Designing a minibinder against segregation and condensation protein B

The starting design is a helical minibinder of 77 residues that lies against bacterial segregation and condensation protein B, mainly by way of its own second helix. All structures and outcomes here come from a predictive model rather than from measurement, and real binding may differ.

Target sequence: MTGSEIHGPAPEAAAPGPASADGPPDGAAPRGADLQSVVESLLFVAASPTPLARLAQVTGATEDAVNEALEQIAASYGLAGRGLRLLHKGDRVYLTTAPESSAFIEKFLGLDLSSKLSTAALETLAVIAYRQPLTRGDIETIRGVNCDGVLRTLIARELVEPVGRLEQPGRPFLYGTTLQFLHYFGLDSLERLPPLPADRDAGAPPPTT

Starting binder sequence: SKEEYEEARKDLEKIIKKIMKKDDDDDDDDDDKEKKAKRPLLLFELATLLLYLRDGELTVEEAEEMAKEYIEDYKKQ

Predicted complex (target, then binder):
């Protein structure tokens, strides 16, 4: 019983590094349920709708295998009554929340996700839609008011997203509209936005670049 | 002028608020679900007119004419 050195707090299980026997191999694509789990994780961390081809490229699986995994993910969400859904937009996929959770999410976030946008939110959204990409400071300059709260609301509704950073001190985010913006307003593309008066003579809405 | 802009802005905001309130406490039958789904676009279009009035890109007459066109198109849905 001499000294504390006999039963020191040595870690009992030195976890093997990422090279454990079941660690992800560099050269082998995950399959079946493992692929499903990886794809679900990738969609969870994705910032925007993700092409099937990119999911296949990252995982090393075929697009057919990725599509089967996506079908299983979607089925698991629907049959289990889970809080997430898988949505498709053309060849892109993304996760969203179940519609029946909407009221709880609104309360939890302190946002009114189920109601109409305020006039201030709509004006801010119009600035972004026609002049994207732009910083928060650019938006405030055009609007003449602080837009922090409105911008947070638009981001939480997934109508606006960061699309890059300006290369200057502070590296402020640049913002733009999302695919969800198009869906919310029933538009096929940004070219279907109402034409600006000057652009009506030119015949083209402002494109996104 | 600033006075002309503020009057036009208030008129357009009143139209927007009337449309929003029509949704809440109007005797709408709810048999027009497609129309209700298109209301966000109408409100966005009207808010875009507010932006153009602020920037001096529209006269009051132009904004009222465009608002009337947007509302008529919405009602034809």
């Amino acid at each position: 019983m001499t000294g504390s050195e006999i039963h020191g707090p040595a870690p009992e299980a030195a976890a093997p590094g990422p090279a454990s026997a079941d660690g992800p191999p560099d050269g082998a694509a995950p399959r079946g349920a493992d692929l499903q789990s990886v794809v679900e994780s990738l969609l969870f961390v994705a910032a925007s709708p993700t092409p099937l081809a990119r999911l296949a490229q990252v995982t090393g699986a075929t697009e057919d295998a990725v599509n089967e995994a996506l079908e299983q993910i979607a089925a698991s969400y629907g049959l289990a009554g889970r809080g997430l859904r898988l949505l498709h937009k053309g060849d892109r996929v993304y996760l969203t929340t179940a519609p029946e959770s909407s009221a709880f999410i609104e309360k939890f976030l302190g946002l009114d996700l189920s109601s109409k946008l305020s006039t201030a939110a709509l004006e801010t959204l119009a600035v972004i839609a026609y002049r994207q990409p732009l910083t928060r400071g650019d938006i405030e300059t055009i609007r003449g008011v602080n837009c922090d709260g409105v911008l947070r609301t638009l981001i939480a509704r997934e109508l606006v997203e960061p699309v890059g950073r300006l290369e200057q001190p502070g590296r402020p985010f640049l913002y733009g509209t999302t695919l969800q913006f198009l869906h919310y307003f029933g538009l096929d593309s940004l070219e279907r936005l109402p034409p600006l008066p000057a652009d009506r003579d030119a015949g083209a809405p402002p494109p996104t670049t | 002028s600033k006075e002309e802009y503020e009057e036009a802005r208030k008129d357009l905001e009143k139209i927007i608020k009337k449309i929003m309130k029509k949704d809440d406490d109007d005797d709408d039958d709810d048999d027009d679900k497609e129309k209700k789904a298109k209301r966000p676009l109408l409100l966005f279009e009207l808010a875009t007119l507010l932006l153009y009035l602020r920037d001096g890109e529209l006269t009051v007459e132009e904004a009222e004419e465009m608002a009337k066109e947007y509302i008529e198109d919405y009602k034809k849905q």

At the middle of that helix, the binder's Phe44 sits among the target's Leu125, Ala126, Ala129, Tyr130, Phe181, Phe185 and Leu193. On one side, binder Pro40 and Leu41 cover target Tyr184, Phe185 and Leu187. On the other, binder Thr48, Leu51 and Tyr52 meet target Tyr130, Ala126, Val127 and the loop bearing Leu196 and Pro197. Salt bridges ring this nonpolar surface, joining binder Asp24, Arg54 and Asp55 to target Lys116, Glu123 and Arg131, respectively. Each trial makes substitutions in the binder and is compared with the parent sequence, meaning the best design up to that point.

1. With P40A and Y52F together, computed binding goes up. Ala40 keeps the proline's contacts with target Tyr184 and Phe185, and alanine is generally the easier fit in a helix. Phe52, lacking the tyrosine hydroxyl, stays against target Leu196 but trades Pro197 for Tyr130. Elsewhere, an unfavorable approach of binder Glu13 to target Glu123 disappears, as does the salt bridge from binder Asp55 to target Arg131. Either substitution could account for the gain, and both are carried forward.

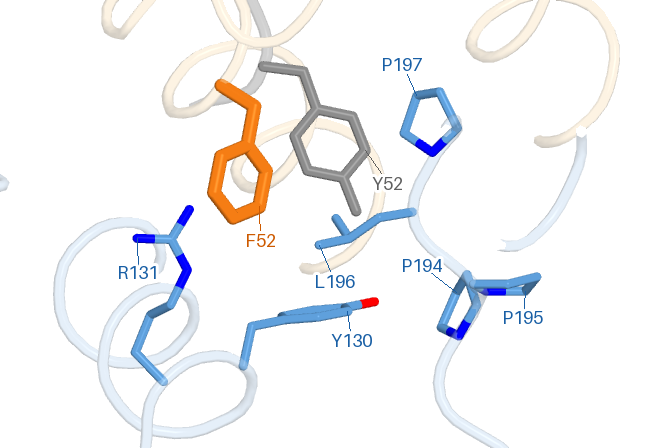
Y52F beside target Tyr130, Leu196 and Pro197, with the old side chain gray, the new one orange and the target's residues blue. These views use one predicted model apiece and draw its polar contacts as dashes; the discussion ignores those that don't recur across predictions.

2. The pair L50D and L51R makes the modelled interaction much weaker, and the binder can no longer be placed reliably. In the parent, Leu50 only grazes target Thr119 and Glu123, while Leu51 rests on target Ala126 and Val127. An aspartate near Glu123 would bring like charges together, and an arginine would put a charge over a nonpolar patch. Both are plausible costs, though the trial cannot separate them. The leucines stay.

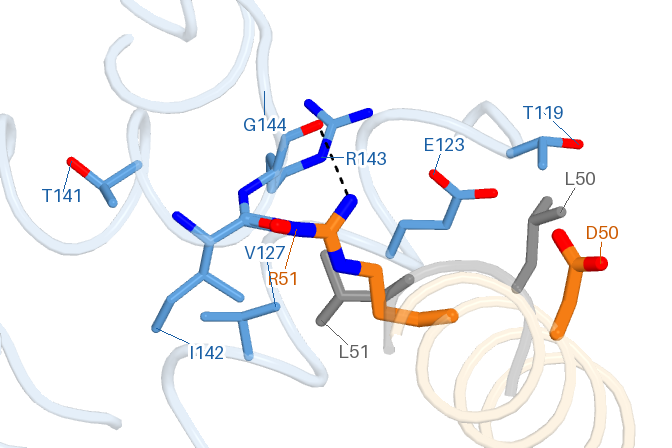
L50D and L51R with target Thr119, Glu123, Val127 and Arg143.

3. Combining A37V with L41A sharply decreases predicted affinity and leaves the binder's position uncertain. Ala37 lies at the fringe, just reaching target Tyr184, Phe185 and Gly186, whereas Leu41 makes proper contact with target Phe185 and Leu187. Trimming the leucine probably uncovers that hydrophobic surface, but the branched valine may also sit poorly in the helix. Neither substitution is kept.

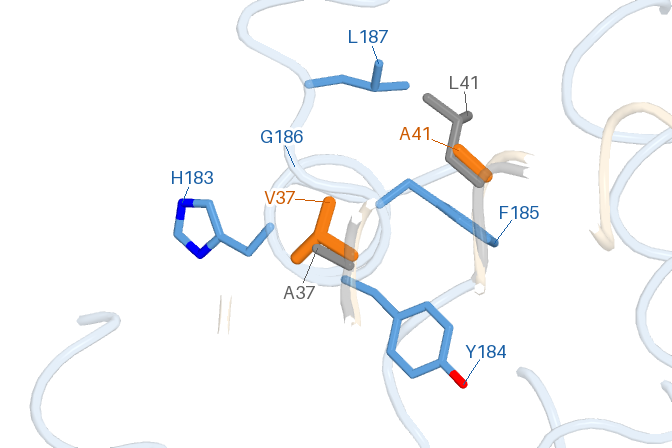
A37V and L41A, with the variant superposed on the parent's pose, near target Tyr184, Phe185 and Leu187.

4. E57I, in the loop after the second helix, is expected to hurt. In the parent, Glu57 forms a salt bridge with target Arg131, and isoleucine merely brushes that residue. Binder Tyr70 also loses target Pro194, while binder Ala47 gains contact with target Glu123. The missing charge pair is the likeliest explanation, so this edge appears to suit an acid better than a hydrophobic group. Glu57 is retained.

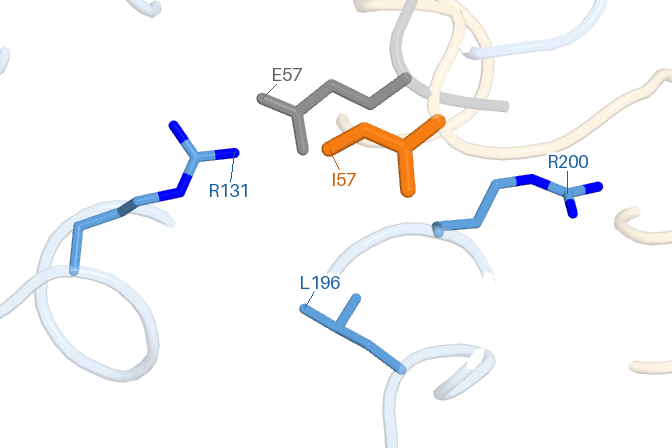
E57I with target Arg131, Leu196 and Arg200.

5. When A40Y and L41M are made together, computed binding goes down. Tyr40 meets the same target residues as the alanine, Tyr184 and Phe185, and Met41 adds target Pro194 to Phe185 and Leu187. Farther away, binder Met66 and Tyr70 lose target Pro197 and Pro194, and binder Glu13 again approaches target Glu123. Binder Phe52 does gain target Pro197, and the bridge from binder Asp55 to target Arg131 returns. These scattered changes suggest a shift in how the binder sits, perhaps to accommodate the tyrosine. The parent sequence stands.

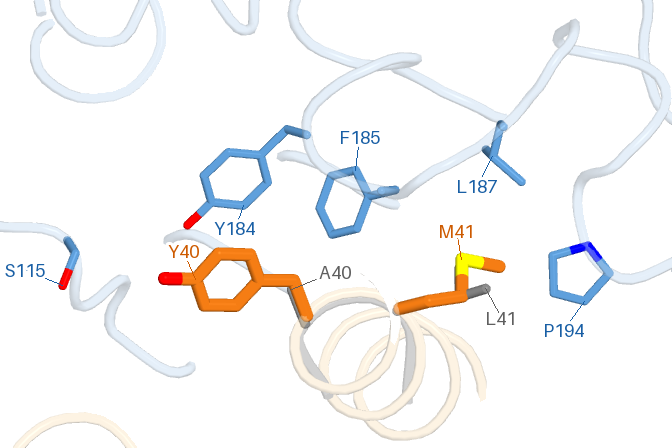
A40Y and L41M with target Tyr184, Phe185, Leu187 and Pro194.

6. L43Q makes the modelled interaction weaker. Leucine and glutamine alike only skim target Leu122, so the direct contacts explain little. Binder Arg9 gains a salt bridge with target Glu123, while binder Arg39 comes close to the similarly charged target Lys116. The leucine may help hold the binder's own helices together, although that is conjecture. It remains in place.

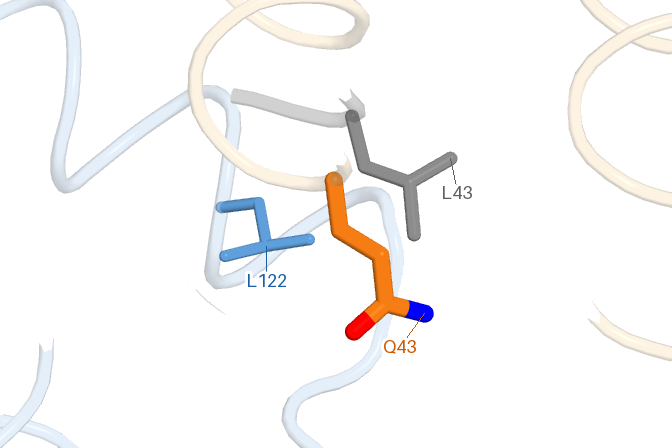
L43Q next to target Leu122.

7. Predicted affinity increases with L41F and L58I. Phe41 preserves the leucine's contacts with target Phe185 and Leu187 and extends to Leu193, which also borders binder Phe44. Ile58 lies against target Pro197, as the leucine did. Fuller coverage of the hydrophobic patch by the ring is an attractive explanation, but a contribution from the isoleucine cannot be excluded. Both enter the parent sequence.

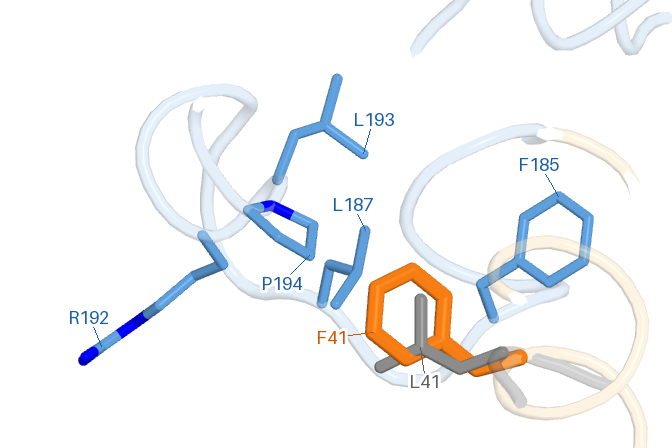
L41F with target Phe185, Leu187 and Leu193.

8. F41H with I58V sends computed binding far down. His41 makes a hydrogen bond to the backbone of target Phe185 but gives up the nonpolar contacts with Phe185, Leu187 and Leu193. Val58 still reaches target Pro197. Along the helix, binder Phe44, Thr48 and Phe52 lose target Tyr130, Ala126 and Arg131, respectively, and a few contacts gained by the first helix evidently do not compensate. The likely reading is that a polar ring is a poor replacement for a hydrophobic one here, though the smaller valine may share the blame. Both are discarded.

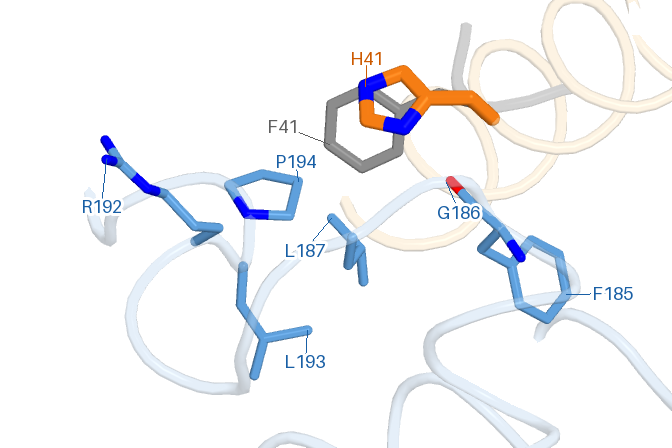
F41H with target Phe185, Gly186, Leu187 and Leu193.

9. In the first helix, M20L and D24L are expected to hurt badly. Met20 lies against target Ser118 and Thr119, whereas Leu20 makes only glancing contact with target Lys116. Asp24 forms a salt bridge with that lysine, and Leu24 finds no lasting partner. Binder Phe52 also loses target Arg131. The pair seems to release the first helix from a polar stretch of the target that has little use for leucines. The parent is unchanged.

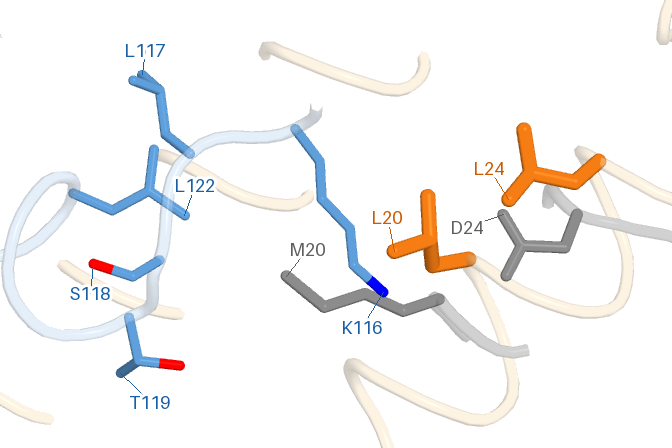
M20L and D24L with target Lys116, Ser118 and Thr119.

10. K36R leaves predicted affinity about the same. Neither side chain engages the target consistently, and the positive charge is conserved, so the interface has little to respond to. The parent keeps its lysine.

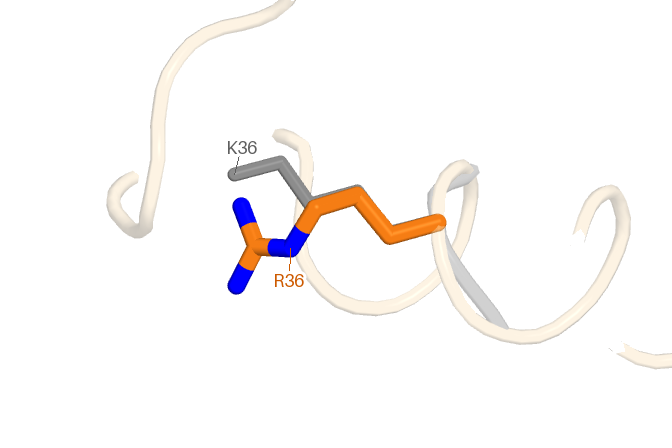
K36R, with no target residue near enough to be drawn.

11. With T48W, the modelled interaction gets much weaker. Thr48 fits against target Ala126 and Tyr130. The tryptophan keeps Tyr130 and reaches Leu196 but leaves Ala126. Its neighbors suffer too: binder Phe41 loses target Leu193, and binder Phe52 loses target Tyr130 and Arg131. The indole is probably too large for this space and props the helix away from the surface. Thr48 stays.

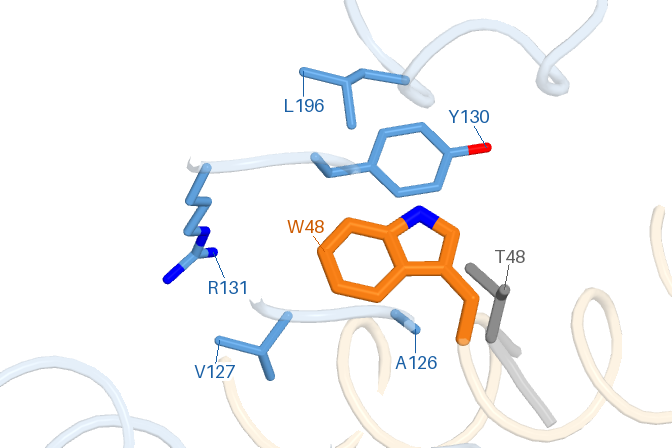
T48W among target Ala126, Tyr130, Arg131 and Leu196.

12. Computed binding is essentially unchanged by D27N. The residue belongs to the binder's acidic loop and has no persistent target contact as either aspartate or asparagine. This particular charge appears dispensable, but removing it brings no advantage and the substitution is not adopted.

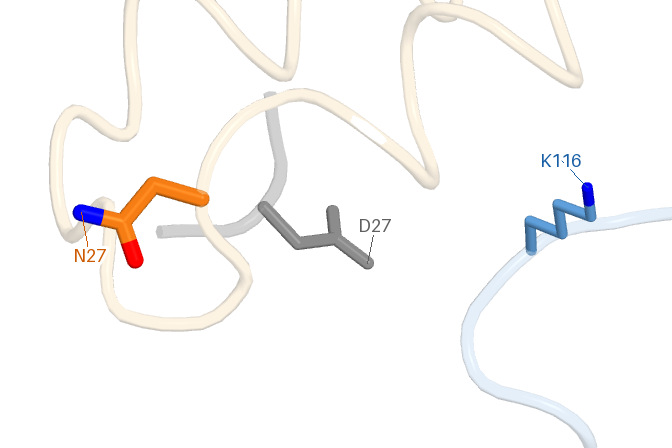
D27N and target Lys116.

13. D55S is expected to help. Asp55 has no salt bridge with target Arg131 in this parent and only skirts target Ile142, while Ser55 makes no sustained target contact. No new interaction accounts for the gain. One possibility is that an unpaired carboxylate is costly beside a nonpolar residue, and a small neutral side chain relieves that cost. Ser55 joins the parent sequence.

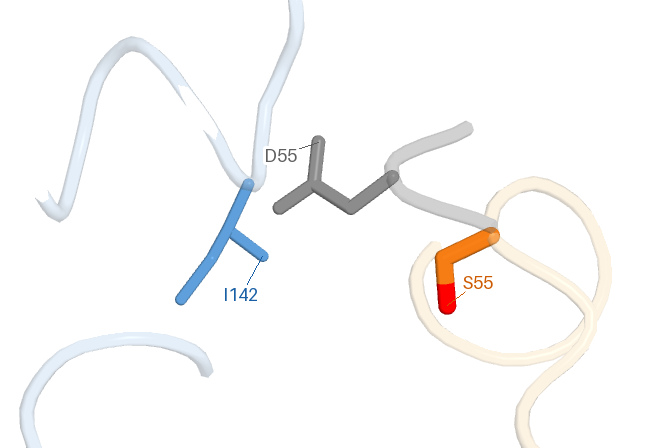
D55S near target Ile142.

14. F44N causes a large decrease in predicted affinity, and the model no longer settles on a dependable binding arrangement. The phenylalanine fills the pocket formed by target Leu125, Ala126, Ala129, Tyr130, Phe181, Phe185 and Leu193. Asparagine is too short to do so and brings an amide into largely nonpolar surroundings. As the only substitution in the trial, it points clearly to Phe44 as an anchor, and the phenylalanine is kept.

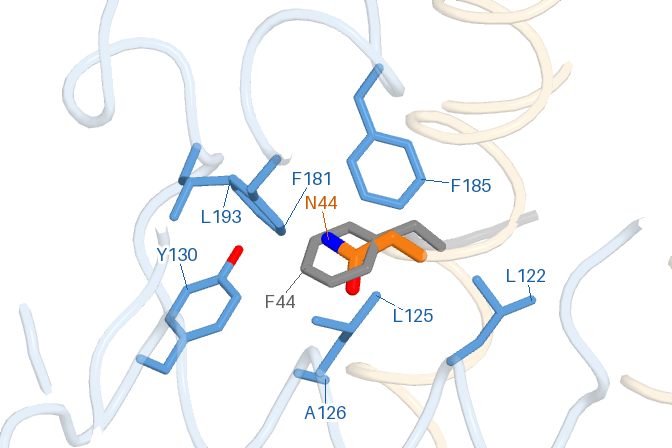
F44N, with the variant superposed on the parent's pose, among target Leu125, Ala126, Tyr130, Phe181, Phe185 and Leu193.

15. L50Q and F52M together bring computed binding down. Gln50, like the leucine, is only marginally in contact with target Thr119 and Glu123. Met52 holds on to target Leu196 but loses the ring's contacts with Tyr130 and Arg131. Binder Leu51 also slips off target Ala126, while binder Ala47 picks up target Glu123. Loss of the flat aromatic surface is the more visible cause, although the glutamine may contribute. Neither is carried forward.

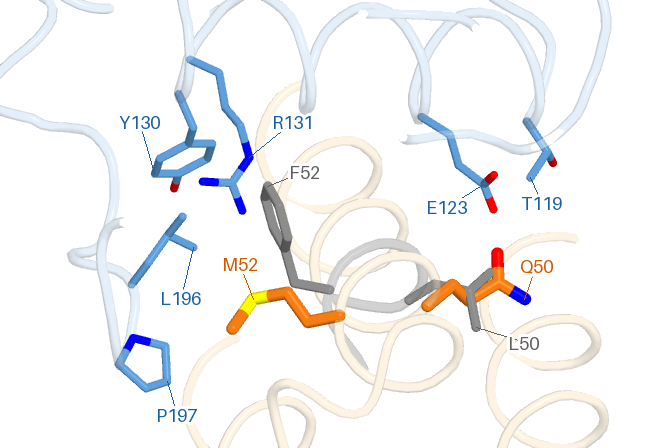
L50Q and F52M with target Thr119, Glu123, Tyr130, Arg131 and Leu196.

The best design overall is the one from trial 13, carrying P40A, L41F, Y52F, D55S and L58I. Its predicted binding is far stronger than that of the starting design, and its interface is modelled with confidence.

Final binder sequence: SKEEYEEARKDLEKIIKKIMKKDDDDDDDDDDKEKKAKRAFLLFELATLLLFLRSGEITVEEAEEMAKEYIEDYKKQ

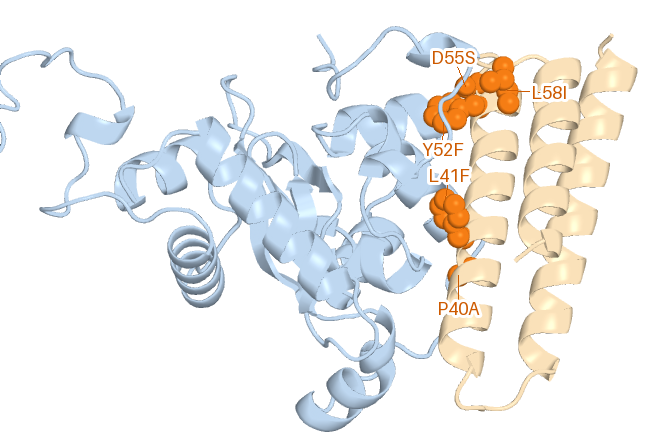
The final complex, with the target pale blue, the binder pale orange and the side chains that differ from the start shown as orange spheres.

For this target, the predictions favor a helix with a closely fitted hydrophobic face. Binder Phe44 anchors it in the pocket around target Ala126, Tyr130 and Phe185. The best design flanks that anchor with phenylalanine at 41, over target Phe185, Leu187 and Leu193, and at 52, against target Tyr130, Arg131 and Leu196. It keeps a small residue at 40, a compact threonine at 48, leucine at 51 over target Ala126 and Val127, and isoleucine at 58 against target Pro197. Apart from positions 44 and 48, these preferences rest on paired substitutions and are less certain.

At the rim, the predictions favor charges that have partners: binder Glu57 with target Arg131 and, less directly tested, binder Asp24 with target Lys116, supported by Met20 nearby. Binder Arg54 pairs with target Glu123 but was never varied. Position 55 does better with a neutral serine, and conservative changes at 27 and 36 make little difference. The changes to avoid are polar or shortened side chains on the hydrophobic face, bulk at 48, polar replacements for the leucines at 43 and 50, and hydrophobic residues in place of the paired acids.